Biochemist: The target is a DinB-like domain-containing protein from Bacillaceae, with this sequence: MERTLSQFKSVGGYIQGLTSEEPHDELYEPIAEGKWSIREIVGHMHMWDRYLLEKMVPQMEDEARLPVFPDHDSFNRDAINGLEGLSVEEITDLFVKTRTKLVKALDGVDPDIRFTIGEGKRRFSPESFVKMFVKHDKHHVLQMEKKFEDDRNRRVRK

The starting minibinder is: MTPKERYYRDLIARIEAGMPKEEAERIVYAILSLPEEEDPDSEASDLLDTLYAMVVMWDDYFKQ

Predicted complex (target, then binder):
């Protein structure tokens, strides 16, 4: 659990470093046609972390049934709309702060508890729950890294 | 590698190769409905959690 939480926490500072080194306007461009921008991806990760921190982790106890994950399309749409007016810098700062609180809350959970989510019968540990989001983070980090590499290559060619 | 680990790895590969969302959901939720999971620290459990994450956050993995 300790190593998993350390990994989960480290993503905030890593993303903050990545985004601070890139031209501001490129952070607002969709990564591809019909996709989110870097700003929207970080905001999405922040809003999911808020959901975990506010709705799921507080209910973690042995044999609990946590709330179902929200409808993905409507949750993401509402989360993105809720970012309106915020700069990528503000959103990234919110993400780092929220991730720090989430890691602290998870560190306080008894690692030996088991719980289910919604109507599912899969029994999670706190660590197996966090690992799902570590993998989700890795997916988005790879998207960001590819976008930044492509953008830098485009600038050099010009 | 156990037969269960192989099955889950193969399933992940098939999903990544373009399995329709509804088919992936049907298969993964059927597995999740089975009574089992003796060891949440096992490799098989880790692979099953990956499958669950993929279907729950499908748009993040395959559309966004």
């Amino acid at each position: 659990m300790e190593r998993t939480l350390s990994q989960f926490k480290s993503v905030g500072g890593y993303i903050q470093g990545l985004t601070s080194e890139e031209p501001h306007d490129e952070l607002y461009e969709p990564i591809a046609e019909g996709k989110w921008s870097i700003r929207e991806i970080v905001g999405h990760m922040h809003m999911w972390d808020r959901y975990l921190l506010e709705k799921m982790v507080p209910q973690m106890e042995d044999e609990a049934r946590l709330p179902v994950f929200p409808d993905h399309d409507s949750f993401n749409r509402d989360a993105i709309n809720g970012l309106e007016g915020l700069s990528v810098e503000e959103i990234t700062d919110l993400f780092v702060k929220t991730r720090t609180k989430l890691v602290k809350a998870l560190d306080g959970v008894d690692p030996d508890i088991r719980f289910t989510i919604g109507e599912g019968k899969r029994r999670f540990s706190p660590e197996s729950f966090v690992k799902m989001f570590v993998k989700h983070d890795k997916h988005h980090v790879l998207q960001m890294e590819k976008k930044f590499e492509d953008d830098r290559n485009r600038r050099v060619r010009k | 590698m156990t037969p269960k680990e192989r099955y889950y790895r193969d399933l992940i590969a098939r999903i990544e190769a373009g399995m329709p969302k509804e088919e992936a959901e049907r298969i993964v939720y059927a597995i999740l409905s089975l009574p089992e999971e003796e060891d949440p620290d096992s490799e098989a459990s880790d692979l099953l959690d990956t499958l669950y994450a993929m279907v729950v956050m499908w748009d993040d993995y395959f559309k966004q």

Structural biologist: Every structure and binding change here is a computational prediction, not an observation.

Biochemist: Does D46R/D49S/Y52L tighten or loosen the modelled complex?

Structural biologist: It loosens it. In helix 3 of the starting binder, Asp46 and Asp49 form salt bridges with the target's Lys135 and Arg122, while Tyr52 rests against target Phe69, Phe124 and Met132. The variant has no reliable pose. Losing acids that face basic residues may hurt, but no single substitution can be blamed.

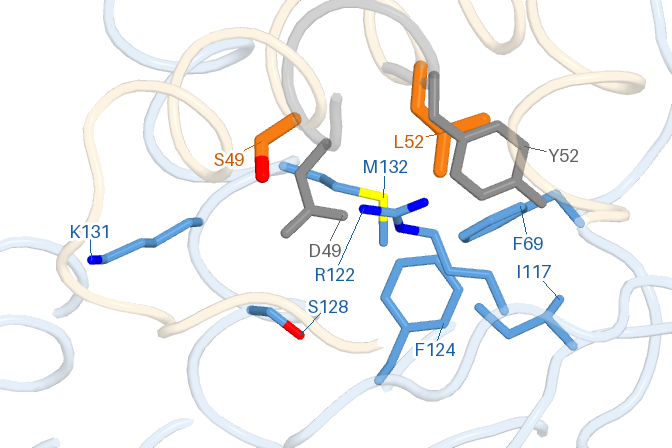
Y52L and D49S near target Phe69, Arg122, Phe124 and Met132, with old side chains gray, new ones orange and target residues blue. The close-ups each come from a single predicted structure, whose polar contacts are dashed; a bond that most other predictions lack is treated as absent in the text.

Biochemist: Your verdict on D46R/V56H/Q64R: tighter, looser or the same?

Structural biologist: Much looser, the model predicts. Besides Asp46's salt bridge, this puts at stake Val56's packing on target Phe69 and the terminal Gln64's hydrogen bonds to target Trp36 and Gln143. The new pose is too uncertain to interpret, though arginine facing Lys135 could be repelled.

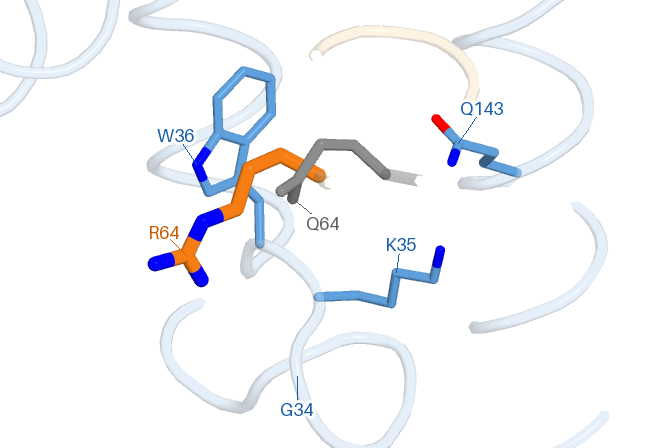
Q64R with target Lys35, Trp36 and Gln143.

Biochemist: Would M54Y be a step backward?

Structural biologist: No, a predicted step forward, and it becomes the baseline. Neither residue at this helix 3 position touches the target steadily, and binder Asp60 stops packing on target His44, so the contacts don't explain the gain.

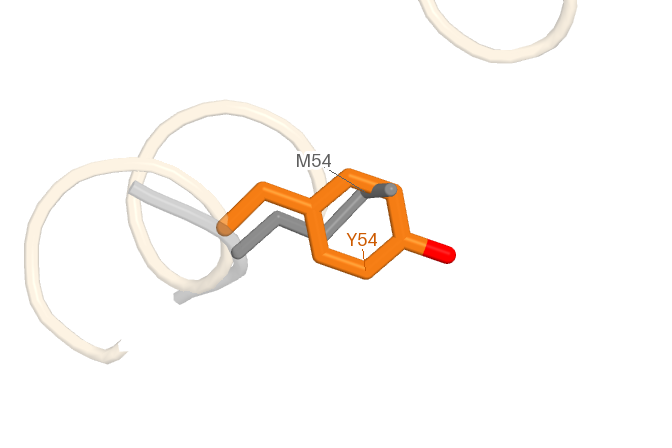
M54Y, with no target residue close enough to be drawn.

Biochemist: Is binding gained or reduced with L48N?

Structural biologist: Neither; predicted binding holds about level, so Leu48 stays. Leucine lies against target Arg122, which asparagine only grazes. Binder Asp46 regains its salt bridge to Lys135 and Asp60 its packing on His44, perhaps compensating.

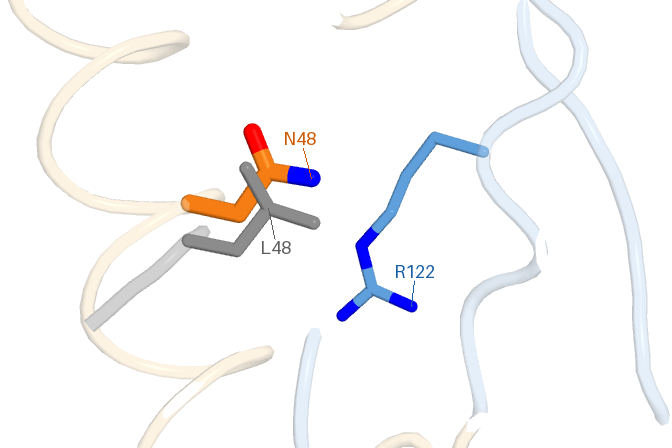
L48N beside target Arg122.

Biochemist: Is binding worse or better with P40R/D41P/M57N?

Structural biologist: Worse, as modelled. In the binder's loop, Pro40 touches target Arg114 and Asp41 sits near the like-charged Glu127; neither replacement keeps a steady contact. Met57 packs against target Phe133 and His136, whereas asparagine merely brushes Trp48 and His72. A short polar side chain may suit that aromatic patch poorly, though the effects aren't separable.

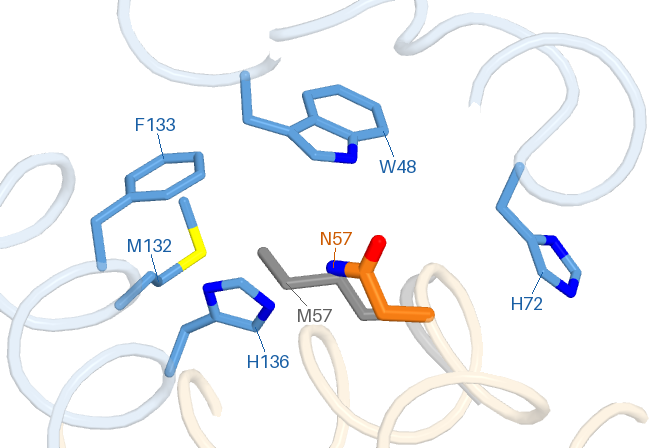
M57N among target Trp48, His72, Phe133 and His136.

Biochemist: Does S45G tighten or loosen the computed complex?

Structural biologist: It tightens it greatly and joins the baseline. Ser45, in helix 3, hardly reaches target Arg122, but glycine's backbone hydrogen-bonds to it, as does binder Glu38's. Binder Asp46 also pairs with Lys135, and Asp49 packs on Phe124. Removing the side chain probably lets Arg122 settle closer.

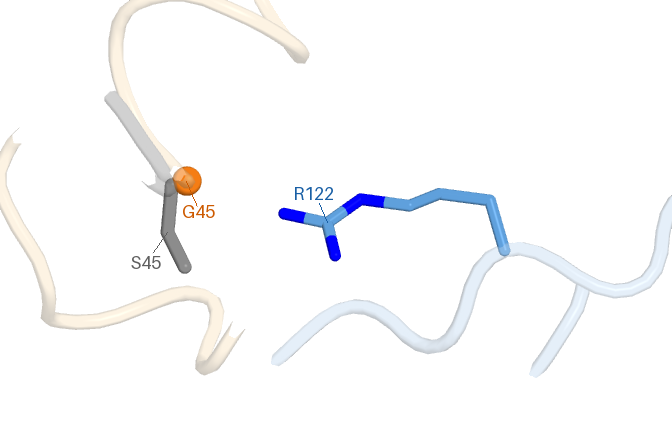
S45G beside target Arg122.

Biochemist: And the verdict on D60L?

Structural biologist: Far looser in the prediction. Binder Asp60 hydrogen-bonds to target His44, Asn76 and His136. Leucine packs against those histidines, but its side chain cannot accept hydrogen bonds, which this polar pocket seems to need.

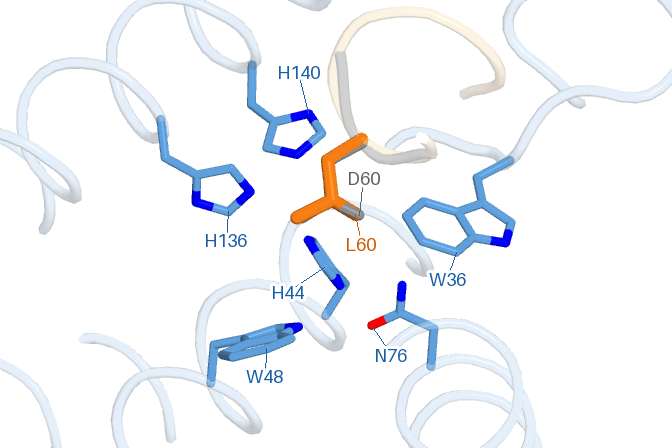
D60L among target His44, Asn76, His136 and His140.

Biochemist: Would L48E set the binder back?

Structural biologist: Yes, predicted binding worsens sharply. Glutamate keeps leucine's packing on target Arg122 and adds a salt bridge, while binder Glu38 loses its backbone bond there. The contacts hardly explain so large a drop; another charge beside binder Asp49 may be costly.

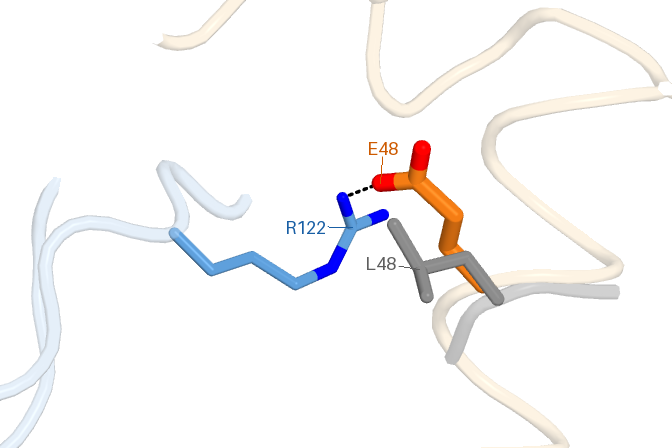
L48E beside target Arg122.

Biochemist: Is binding gained or reduced with D59L?

Structural biologist: Neither, by the model, so Asp59 stays. It touches target His72 and sits near the like-charged Asp73. Leucine removes that repulsion and contacts Trp36, His72 and Asn76, without evident benefit.

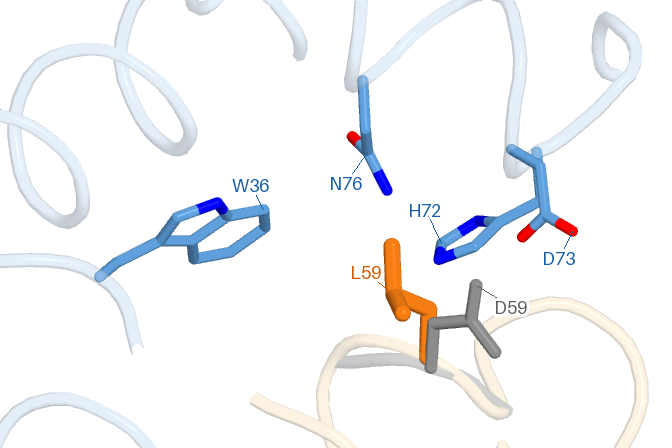
D59L with target Trp36, His72, Asp73 and Asn76.

Biochemist: Is E38F worse or better?

Structural biologist: Neither; expected binding is about the same, and the baseline stands. Phenylalanine loses Glu38's backbone bond to target Arg122, as does binder Gly45. New hydrogen bonds from binder Leu32, Glu36 and Pro40 to target Lys121, Arg123 and Arg122, respectively, may offset that.

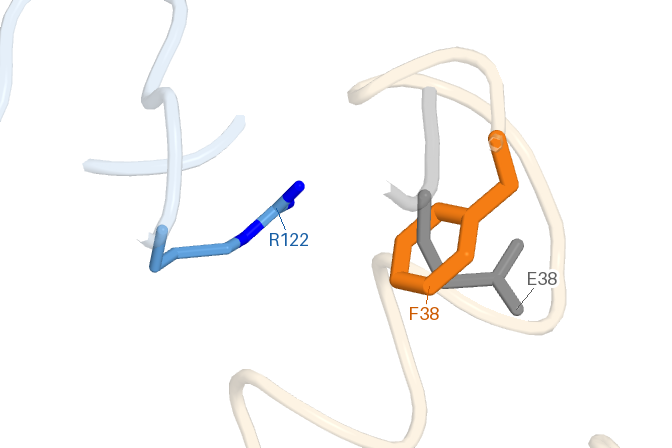
E38F near target Arg122.

Biochemist: Does Q64K tighten or loosen the modelled complex?

Structural biologist: Neither, so Gln64 remains. Lysine gives up glutamine's hydrogen bonds to target Trp36 and Gln143 but still lies against Trp36, suggesting those bonds are dispensable.

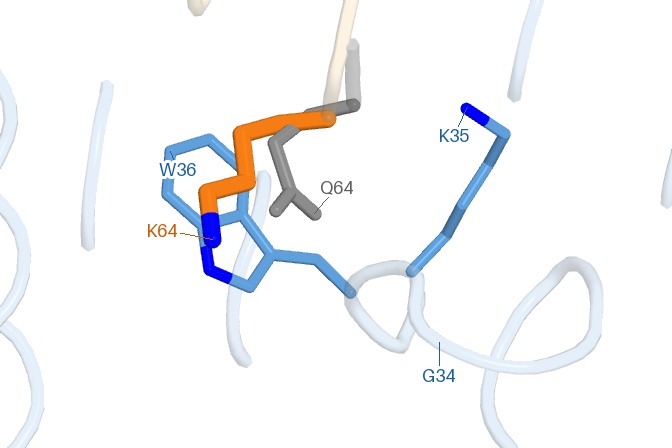
Q64K with target Gly34, Lys35 and Trp36.

Biochemist: Tighter, looser or the same with L48M/Y61F/Q64D?

Structural biologist: Predicted to be much looser. Met48 keeps leucine's contact with target Arg122. Phe61 loses tyrosine's hydrogen bond to the target's His136 backbone but packs on Lys135, His136 and His139. Asp64 leaves target Trp36 and just grazes Lys35. That lost packing could matter, but the cause isn't isolated.

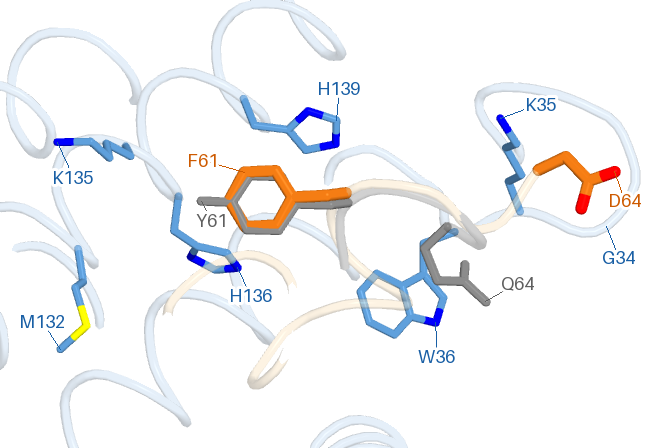
Y61F and Q64D near target Lys35, Trp36, His136 and His139.

Biochemist: Would E38Y be a step backward?

Structural biologist: Yes, computed binding worsens. Tyrosine loses Glu38's backbone bond to target Arg122 and finds no steady partner, and binder Asp41 loses a salt bridge to Arg114. Since phenylalanine is tolerated, bulk alone isn't the reason; this loop may lack the compensating bonds.

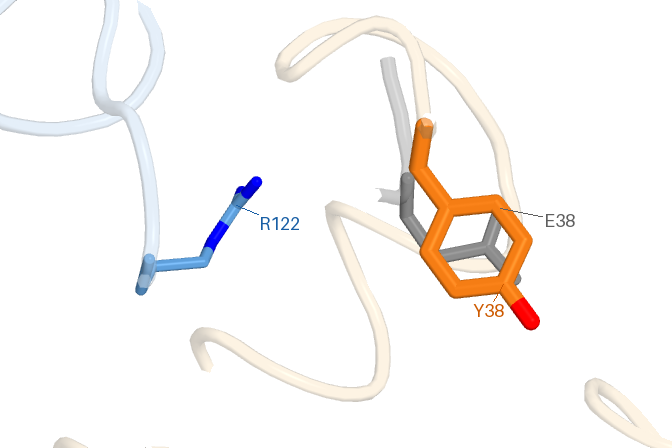
E38Y near target Arg122.

Biochemist: Is binding gained or reduced with P40E/A53F/V56F?

Structural biologist: Greatly reduced, in the model. Glu40 trades proline's contact with target Ser125 for salt bridges to Arg114 and Arg123. Ala53 barely meets target Met132, whereas Phe53 also reaches Phe133 and His136, which binder Met57 then loses. Phe56 keeps target Phe69 and adds Trp48, but loses valine's backbone bond to His72. Crowding is plausible, though unproven.

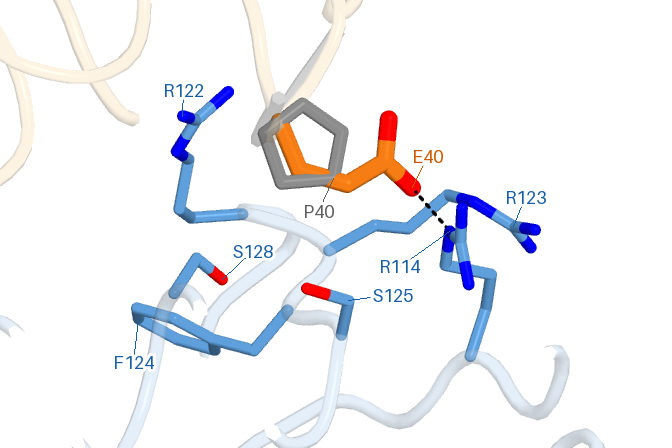
P40E with target Arg114, Arg123, Phe124 and Ser125.

Biochemist: Is binding worse or better with E38D?

Structural biologist: Neither in the prediction, so Glu38 is retained. The shorter acid preserves the bond to target Arg122, as befits a contact made through the backbone.

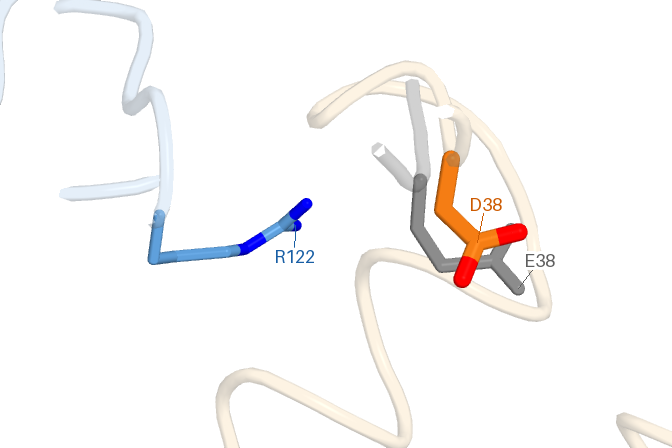
E38D near target Arg122.

Biochemist: Does L32Q tighten or loosen the computed complex?

Structural biologist: It loosens it. Glutamine, in binder helix 2, keeps leucine's packing on target Arg122 and adds a backbone hydrogen bond with Lys121. The contacts don't account for the loss; perhaps leucine better supports the binder's fold.

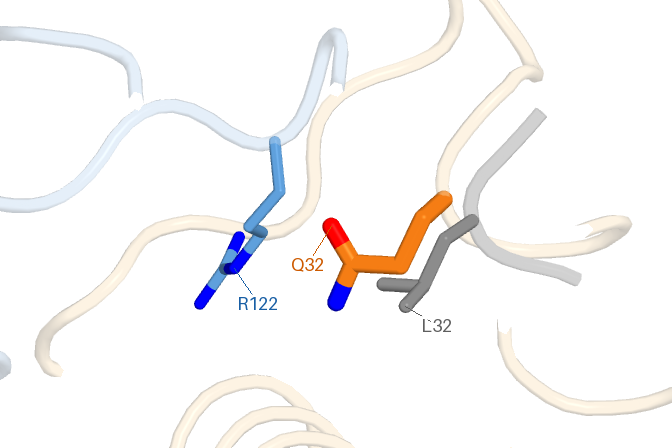
L32Q beside target Arg122.

Biochemist: Your verdict on Y52L alone?

Structural biologist: The same predicted binding, so Tyr52 stays. Leucine keeps target Phe124 but loses Phe69 and Met132, while binder Met57 picks up Trp48 and Asp60 packs on His44. This hints that the acid substitutions drove the earlier D46R/D49S/Y52L loss, although the baseline has since changed.

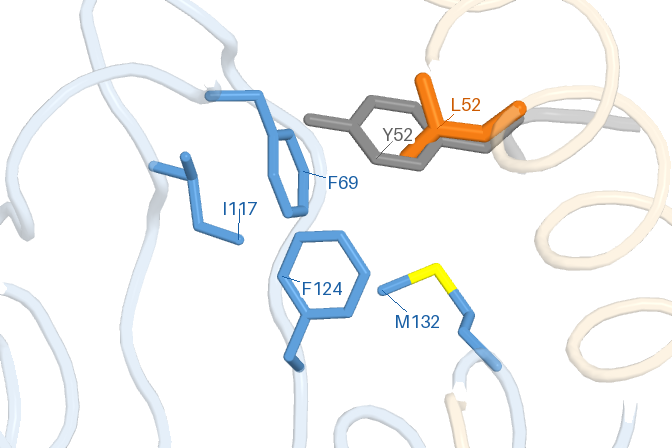
Y52L among target Phe69, Ile117, Phe124 and Met132.

Biochemist: Would V56T/M57L/Y61F be a step backward?

Structural biologist: No, a predicted step forward, and all are kept. Thr56 preserves valine's contacts with target Phe69 and His72. Leu57 packs on target Trp48, Phe69 and His72 instead of methionine's Phe133 and His136. Phe61 loses the hydroxyl's bond to target His136, but adds Lys135 packing and a backbone bond to His139. Binder Asp60 gains a hydrogen bond to Trp48. The aromatic patch may be better filled, but the credit can't be divided.

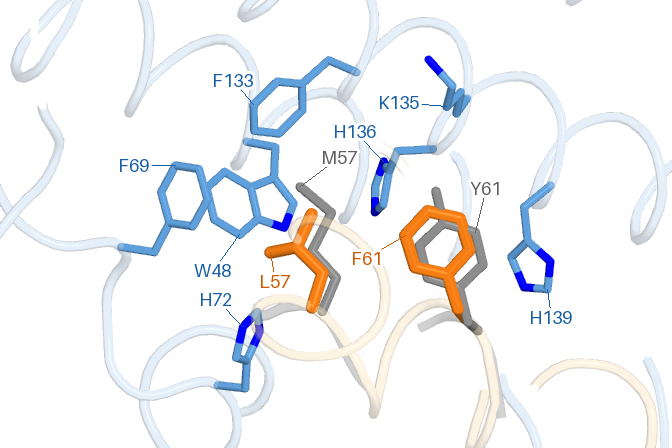
Y61F and M57L with target Trp48, Phe69, His72, Lys135, His136 and His139.

Biochemist: Which design is best overall?

Structural biologist: The one carrying S45G/M54Y/V56T/M57L/Y61F, predicted to bind far better than the start, with a confidently modelled interface: MTPKERYYRDLIARIEAGMPKEEAERIVYAILSLPEEEDPDSEAGDLLDTLYAYVTLWDDFFKQ

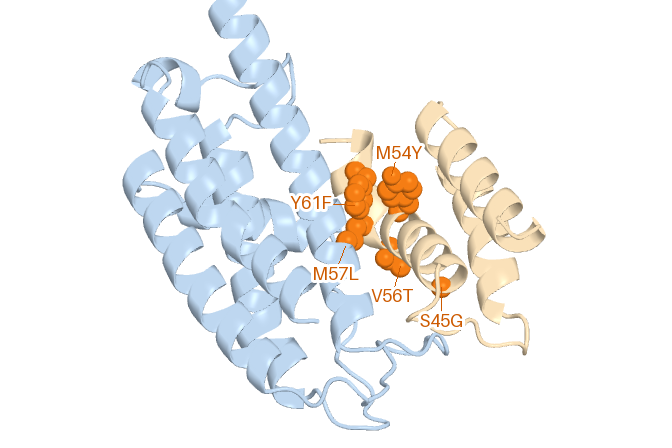
The final complex, with the target pale blue, the binder pale orange and side chains that differ from the start as orange spheres.

Biochemist: What does this target want from a binder?

Structural biologist: The predictions favor an interface carried mainly by helix 3. The clearest preferences are binder Gly45, leaving room for target Arg122, and Asp60, hydrogen-bonding to target His44, Trp48, Asn76 and His136. Acids at binder positions 46 and 49 complement target Lys135 and Arg122, though neither is varied alone.

Between these polar anchors, the target's aromatic surface appears to suit hydrophobic residues at binder positions 52 and 57 and small ones at 53 and 56, with an aromatic ring at 61 against target His136 and His139. Binder Leu32 and Tyr54 are favored for reasons the contacts leave unclear, while positions 59 and 64 show some tolerance.

The predictions argue against leucine at 60, glutamate at 48, glutamine at 32, tyrosine at 38 and, less certainly, bulky rings at 53 and 56. An extra salt bridge or hydrogen bond does not by itself mean tighter predicted binding.